# A minibinder for a WXG100 secretion protein

A tryptophan sits in a loop between two helices, two places ahead of a glycine. This motif gives the WXG100 family its name, and it marks one end of the site on our target, a WXG100 family type VII secretion target from Amycolatopsis vancoresmycina.

Target sequence: SWLMEHVGPLKDALNGLTGNADEIAAQSETWANVAKELGSVSSDLTDAVKADLQSWSGPASDAYRQRGQDVATTLQAAQKGCEGASSGVKTAGEVVAAVRTLVRDIISELVGHLISWA

Starting binder, 63 residues: SPELEIVSRGKDYVQSALDSIEKLASSGDDGEALKSIIKEVKEKVDAAFDELKEIVEEEEEEE

Predicted complex (target, then binder):
Amino acid sequence: SWLMEHVGPLKDALNGLTGNADEIAAQSETWANVAKELGSVSSDLTDAVKADLQSWSGPASDAYRQRGQDVATTLQAAQKGCEGASSGVKTAGEVVAAVRTLVRDIISELVGHLISWA
Amino acid sequence: SPELEIVSRGKDYVQSALDSIEKLASSGDDGEALKSIIKEVKEKVDAAFDELKEIVEEEEEEE
Repeated sequence: SWLMEHVGPLKDALNGLTGNADEIAAQSETWANVAKELGSVSSDLTDAVKADLQSWSGPASDAYRQRGQDVATTLQAAQKGCEGASSGVKTAGEVVAAVRTLVRDIISELVGHLISWA
Repeated sequence: SPELEIVSRGKDYVQSALDSIEKLASSGDDGEALKSIIKEVKEKVDAAFDELKEIVEEEEEEE
């Protein structure tokens, strides 16, 4: 019957979708973790600069404030870029997951019909 | 000098943190985009601290 001839190829297709979805989810998580760490470093540097400048004045202290802020801003920009990439990858993964669910439902319905006719 | 030590500690912290972040970026996938972003960040950080060190050294020479 048609179902018996197509069960193998359908299972292979489902397994392919499962693998891709897991890889997409892991990739999204990596970008998110990197974003989180970049934000943490930016915050820690900002706090350290404020603490260091409590008793330090003059042209060197002004440069420290400015360069510290430049570094913190760079880290925040990288953080936001990584957050955006993570969100974009996650959205792509959701589409793959929806297709996988559809394929699984089709297989389950077809197997159910085969059993009913046996 | 105490000012150079402050700058050096800040530089060492951020460089060490970025090295750890670079390892995290490499362990989760092999995406070149993420590695390139971290490399560019490291370059900008290095440049900023190099300029800062020069400014502090110049101020100390005037004293």

The loop tryptophan is the target's W56, and a second one, W31, lies at the far end of the site. The binder lays two helices along the stretch between them. All structures and binding effects here come from computation, with none measured. Each candidate is built from the best design so far, called the reference, and compared with it.

## Around the target's loop

What happens with L to F at position 52, where the binder's leucine rests against the target's A63, Y64 and R67? The candidate scores far below the reference, and the model cannot place it reliably on the target. Phenylalanine is just as hydrophobic, but its wide, rigid ring may not fit a space that accommodates leucine.

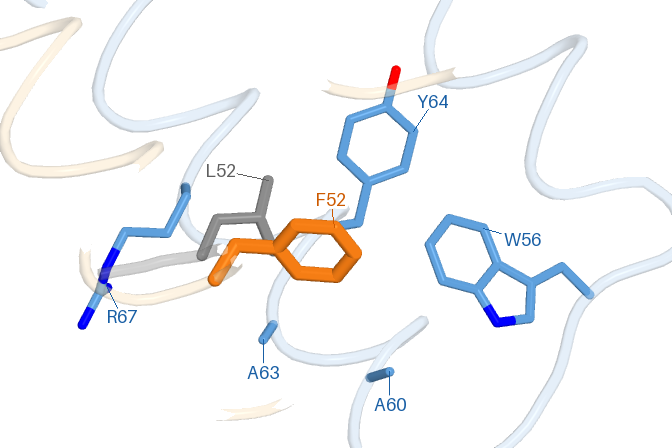
L to F at position 52, overlaid on the reference pose near A63, Y64 and R67, with the old side chain gray, the new one orange and target residues blue. The close-ups each come from a single predicted structure, whose polar contacts are dashed; the text counts only contacts that most of the models share.

The binder's E59 lies against the target's A60 and hydrogen-bonds to its backbone. What does E to R at position 59 do? Predicted binding is greatly reduced, and no trustworthy pose emerges. Glutamate can accept a hydrogen bond from a backbone NH, whereas arginine's side chain is a donor, so the swap plausibly breaks that link.

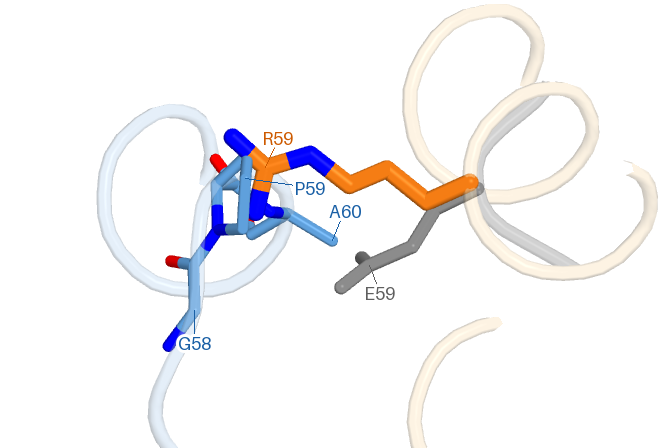
E to R at position 59, overlaid on the reference pose beside the target's G58, P59 and A60.

How about two tyrosines, E to Y at position 3 and I to Y at position 21? The glutamate touches the target's W56, and the isoleucine sits among its V34, E37 and L38. Predicted affinity falls steeply, leaving the binding position uncertain. A large ring could crowd the patch at position 21, but either swap might be responsible.

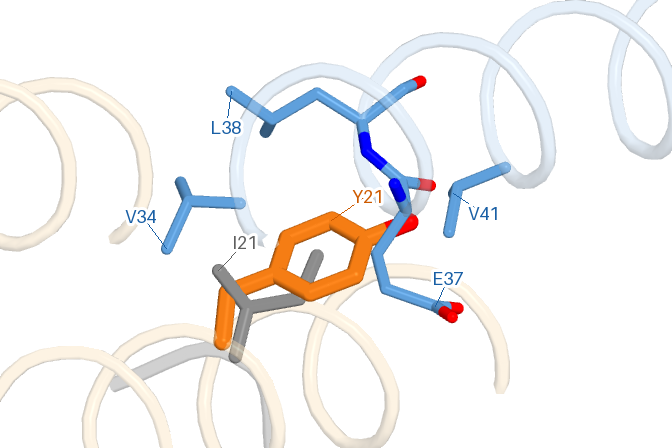
I to Y at position 21, overlaid on the reference pose near the target's V34, E37, L38 and V41.

## The binder's second helix

The binder's V41 leans on the target's T74. What follows from V to W at position 41? This is a far poorer predicted binder, with no dependable docked structure. Valine is compact, and the much larger indole probably holds the neighboring helices apart.

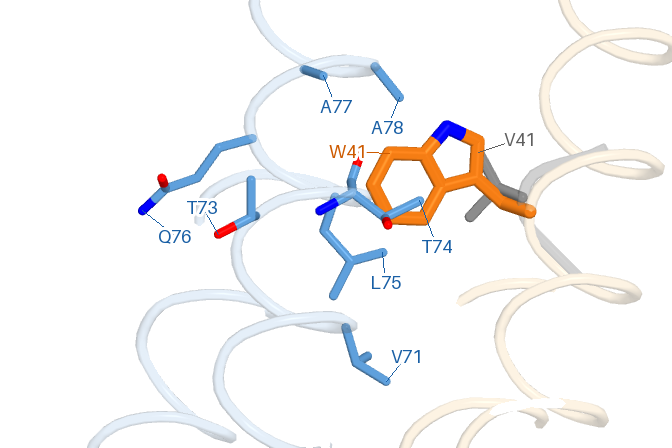
V to W at position 41, overlaid on the reference pose near the target's V71, T74, L75 and A78.

What if we combine I to S at position 37 with I to M at position 38? These isoleucines touch the target's W31 and L38, respectively. The pair is predicted to be very harmful, and the complex cannot be modelled with confidence. Serine offers less nonpolar surface and methionine has a different shape, but their effects cannot be separated here.

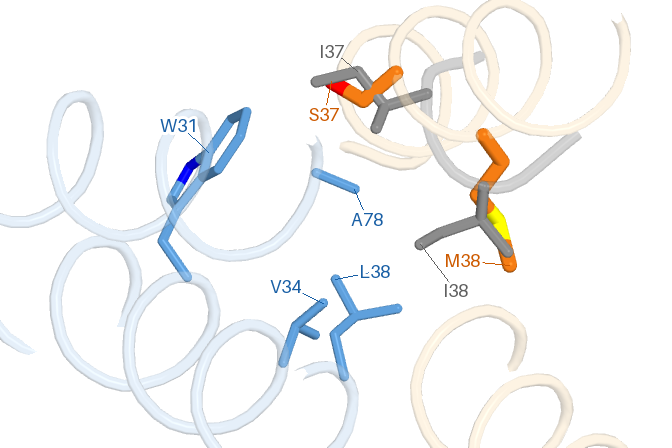
I to S at position 37 and I to M at position 38, overlaid on the reference pose near the target's W31, V34 and L38.

The binder's L34 nestles against the target's W31 and V34. How does L to W at position 34 fare? It scores well below the reference and yields no convincing pose. Two tryptophans can pack favorably, but only with room to line up their rings, and this spot may lack it.

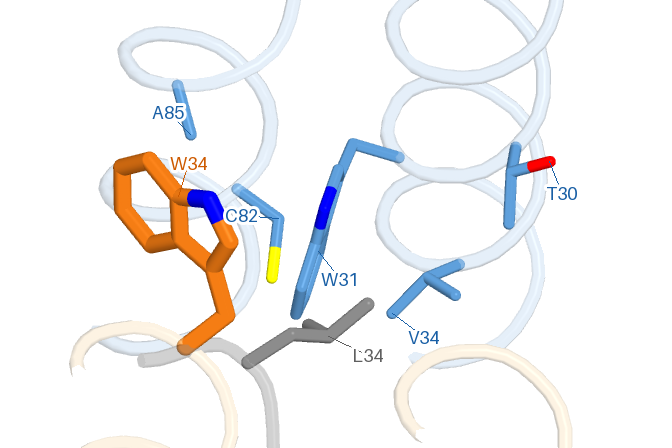
L to W at position 34, with the target's T30, W31, V34 and C82.

## The binder's first helix and connecting loop

Consider E to V at position 3, where the glutamate lies against the target's W56. How does the binder respond? Predicted binding is sharply reduced, and its placement becomes doubtful. A hydrophobic neighbor for tryptophan sounds reasonable, but valine is short, cannot hydrogen-bond through its side chain and is less comfortable in a helix. Any of these could matter.

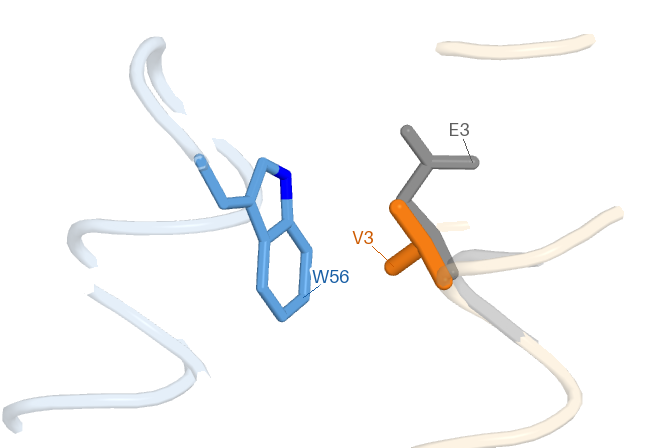
E to V at position 3, overlaid on the reference pose beside the target's W56.

What comes of A to R at position 17 together with G to T at position 28? The alanine touches the target's V41, while the glycine, in the binder's loop, only grazes its T30. Predicted affinity rises greatly, and this candidate becomes the reference, carrying both swaps forward.

The binder's R17 keeps the contact with V41 and forms salt bridges to the target's E37 and D44. Arginine seems well suited, with a nonpolar stem for the valine and a positive tip for the acids. Meanwhile, the binder's T28 settles against T30, its D30 hydrogen-bonds to the target's W31 and its V56 meets W56, although its L24 leaves the target's N33. Neither swap can claim the gain alone.

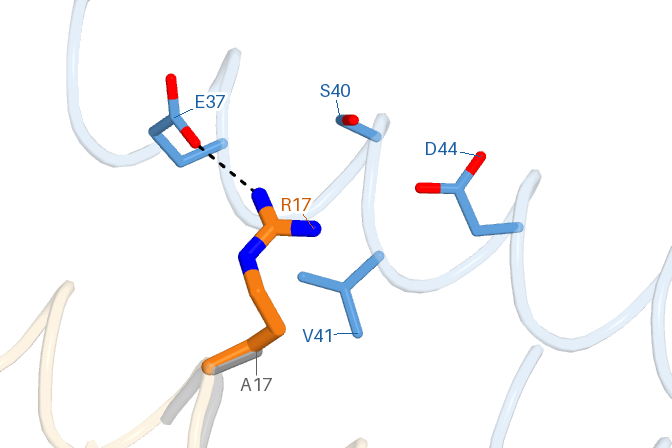
A to R at position 17, with the target's E37, S40, V41 and D44.

The binder's I21 touches the target's V34, E37 and L38. What should we expect from I to K at position 21? The candidate scores far below the new reference, with no reliable arrangement of the two chains. Lysine might pair with E37, but the other two neighbors are hydrophobic, and burying a charge beside them probably costs more than it returns.

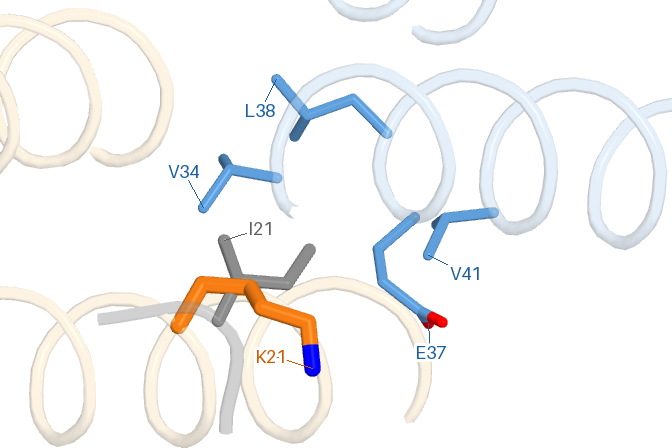
I to K at position 21, with the target's V34, E37, L38 and V41.

And L to Y at position 18, where the leucine only brushes the target's L38 and L75? The swap is predicted to be strongly harmful. The tyrosine finds no lasting partner on the target, and contacts shift around it. The binder's V14 loses the target's V41 and L45, and its F49 loses V71, while its Y13 picks up V41 and its V45 picks up V71. The extra bulk may disturb how the binder's helices sit.

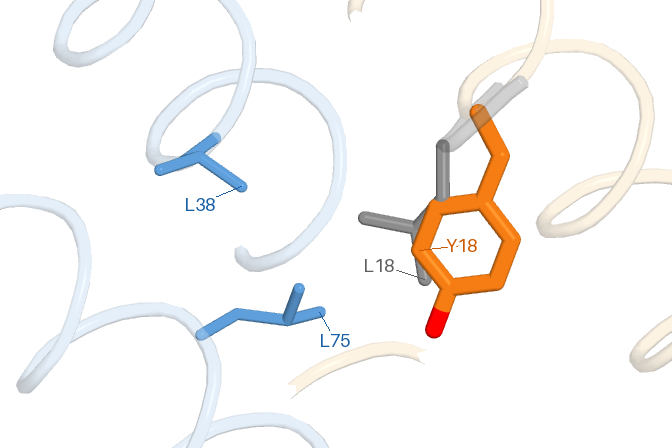
L to Y at position 18, with the target's L38 and L75.

## Along the target's helices

What about L to I at position 34 plus L to M at position 52? The first leucine contacts the target's W31 and V34, and the second its A63, Y64 and R67. Predicted binding is reduced. Isoleucine keeps both partners, while methionine keeps Y64 and R67 but misses A63. The binder's I55 gains the target's A60, and its D30 slips off the target's Q27. Side-chain shape seems to matter as well as hydrophobicity, though we cannot say at which position.

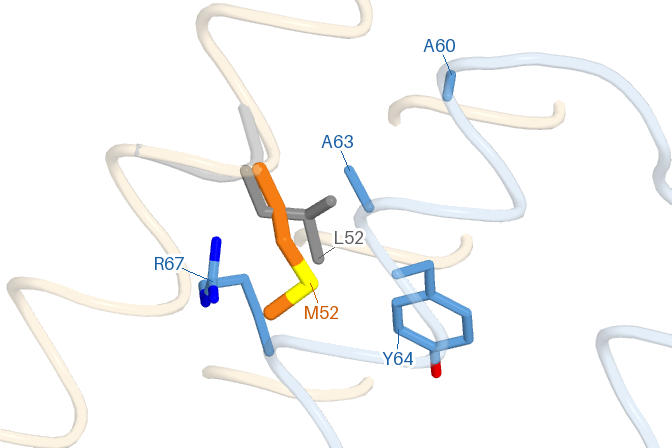
L to M at position 52, with the target's A60, A63, Y64 and R67.

The binder's R17 bridges the target's E37 and D44 while lying on its V41. Where does R to I at position 17 leave us? With a much poorer predicted binder, and no pose to rely on. Isoleucine could cover a valine but cannot form either salt bridge. This suggests that the arginine matters in the reference, although it does not tell us what the binder's T28 adds.

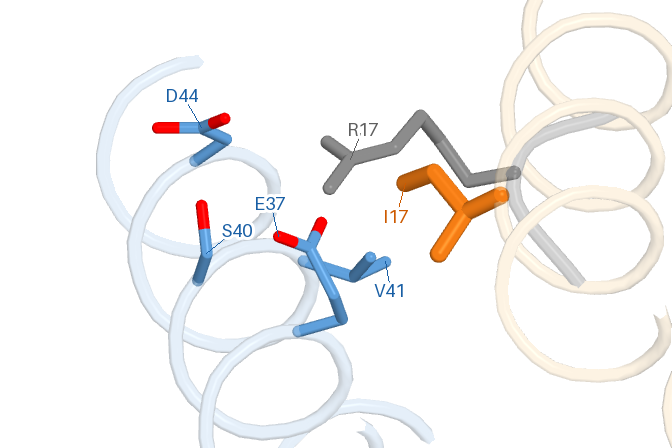
R to I at position 17, overlaid on the reference pose near the target's E37, S40, V41 and D44.

## The end facing W56 and R67

What is the effect of E to Q at position 51 with V to F at position 56? The glutamate forms a salt bridge to the target's R67, and the valine touches its W56. Predicted affinity falls a long way. Glutamine still hydrogen-bonds to R67, and phenylalanine contacts both W56 and A60, so the contacts alone hardly explain the drop. The lost charge or the added bulk could be the cause.

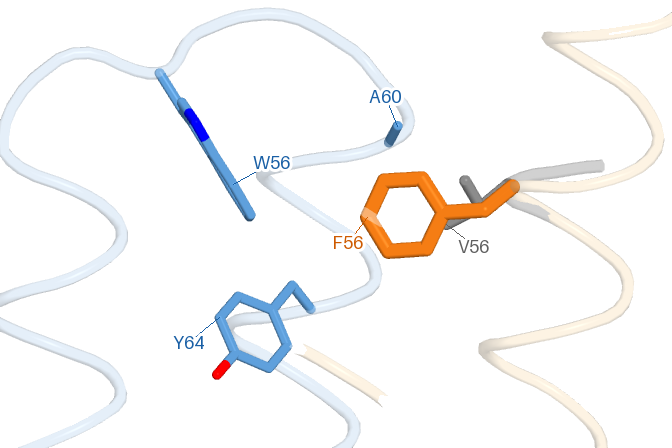
V to F at position 56, with the target's W56, A60 and Y64.

Suppose we make L to K at position 52 and E to N at position 59. The leucine sits against the target's A63, Y64 and R67, and the glutamate bonds to the backbone of its A60. What then? The candidate scores far below the reference, and its docking is unresolved. Lysine brings a positive charge toward R67, and the shorter asparagine may not reach A60, so both are suspects.

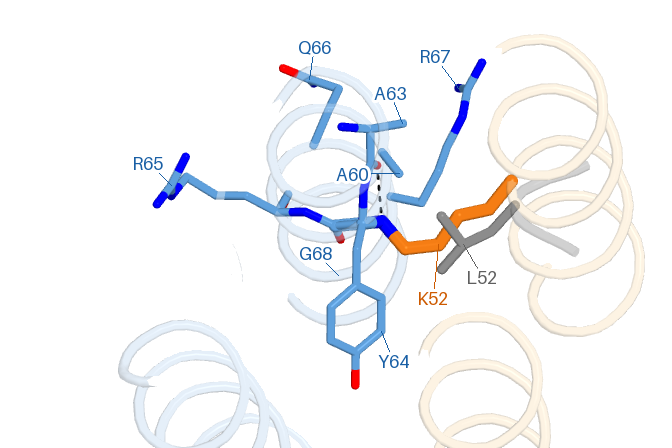
L to K at position 52, with the target's A63, Y64 and R67 among the surrounding residues.

How do I to F at position 6 and F to I at position 49 work together? The isoleucine contacts the target's D52, W56 and Y64, and the phenylalanine its V71. Predicted binding is heavily reduced, with no credible model of the complex. The binder's composition is the same, but the ring may crowd its new site or leave a gap at its old one.

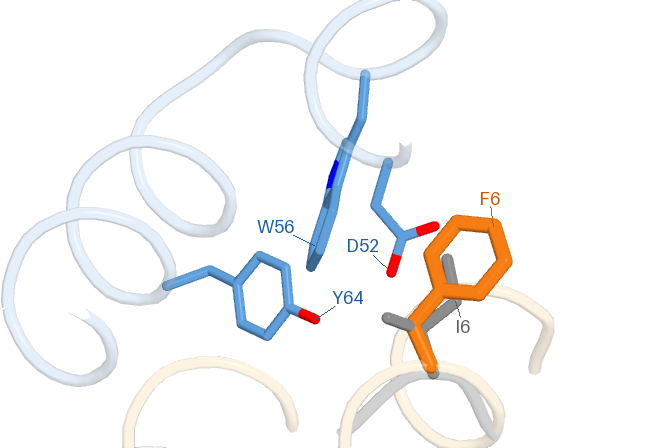
I to F at position 6, with the target's D52, W56 and Y64.

What does E to H at position 3 bring, in place of the glutamate resting on the target's W56? The swap is predicted to be helpful, and it is carried into a new reference. Histidine keeps the contact with W56 and adds a hydrogen bond to it. A small polar ring can do both jobs, which plausibly sets it apart from valine. Tyrosine is larger, but it came with a second swap and offers no clean comparison.

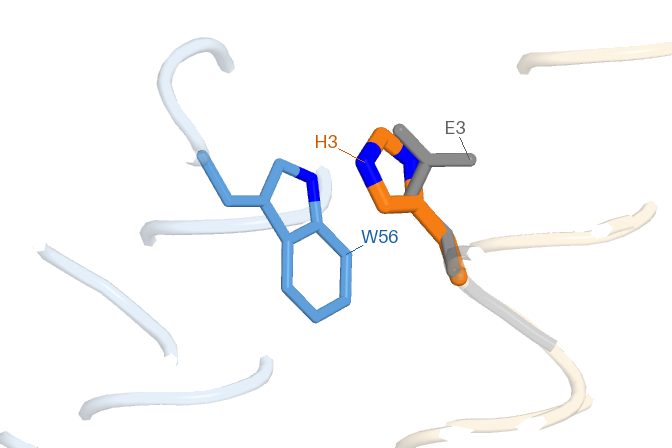
E to H at position 3, beside the target's W56.

The binder's I37 touches the target's W31, and its E51 pairs with the target's R67. What happens with I to G at position 37 and E to P at position 51? Predicted binding is essentially unchanged, and neither swap is kept. Glycine makes no stable contact, the binder's A33 also loses W31, and proline merely rests against R67.

However, the binder's V7 now reaches the target's W56 and Y64, and the backbone of its A48 hydrogen-bonds to R67. These gains may offset the losses, a surprise for two residues that usually weaken helices. It also cautions against blaming the earlier paired results on positions 37 and 51 alone.

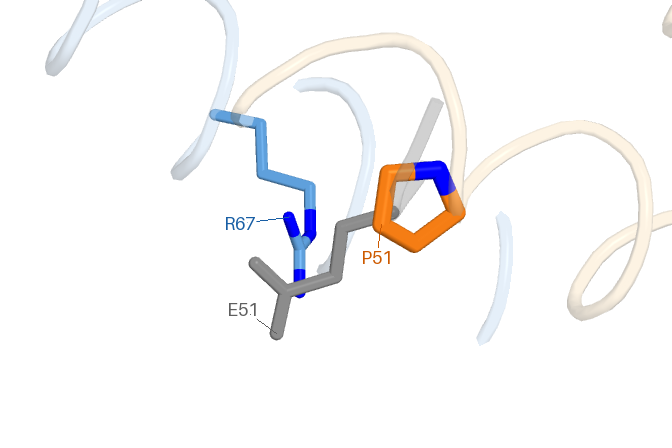
E to P at position 51, beside the target's R67.

## The whole interface

The best design carries E to H at position 3, A to R at position 17 and G to T at position 28. It scores far above the start, with a confidently modelled interface, though its D29 lies near the target's like-charged E23.

Final sequence: SPHLEIVSRGKDYVQSRLDSIEKLASSTDDGEALKSIIKEVKEKVDAAFDELKEIVEEEEEEE

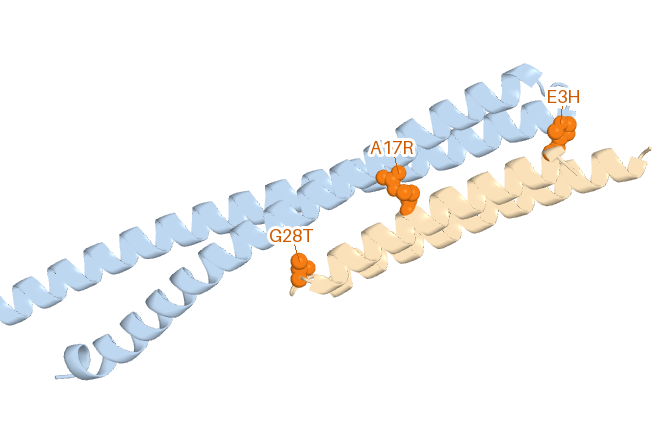
The final complex, with the target pale blue, the binder pale orange and the side chains that differ from the start as orange spheres.

What does this target want from a binder? The predictions favor arginine at position 17, spanning the target's E37 and D44, and histidine at position 3 against its W56. They favor keeping medium-sized hydrophobic side chains at binder positions 21, 34 and 52, and a glutamate at 59 for the backbone of the target's A60. The binder's T28, I6 and F49 belong to the preferred design, but their separate contributions are unknown. Its I37 and E51 appear replaceable, at least together.

The predictions argue against larger aromatic rings at binder positions 18, 34, 41 and 52, against a positive charge at 21 or 59, and against valine at 3 or isoleucine at 17. Overall, they favor a close-fitting hydrophobic strip, with polar side chains placed where the target offers a matching partner.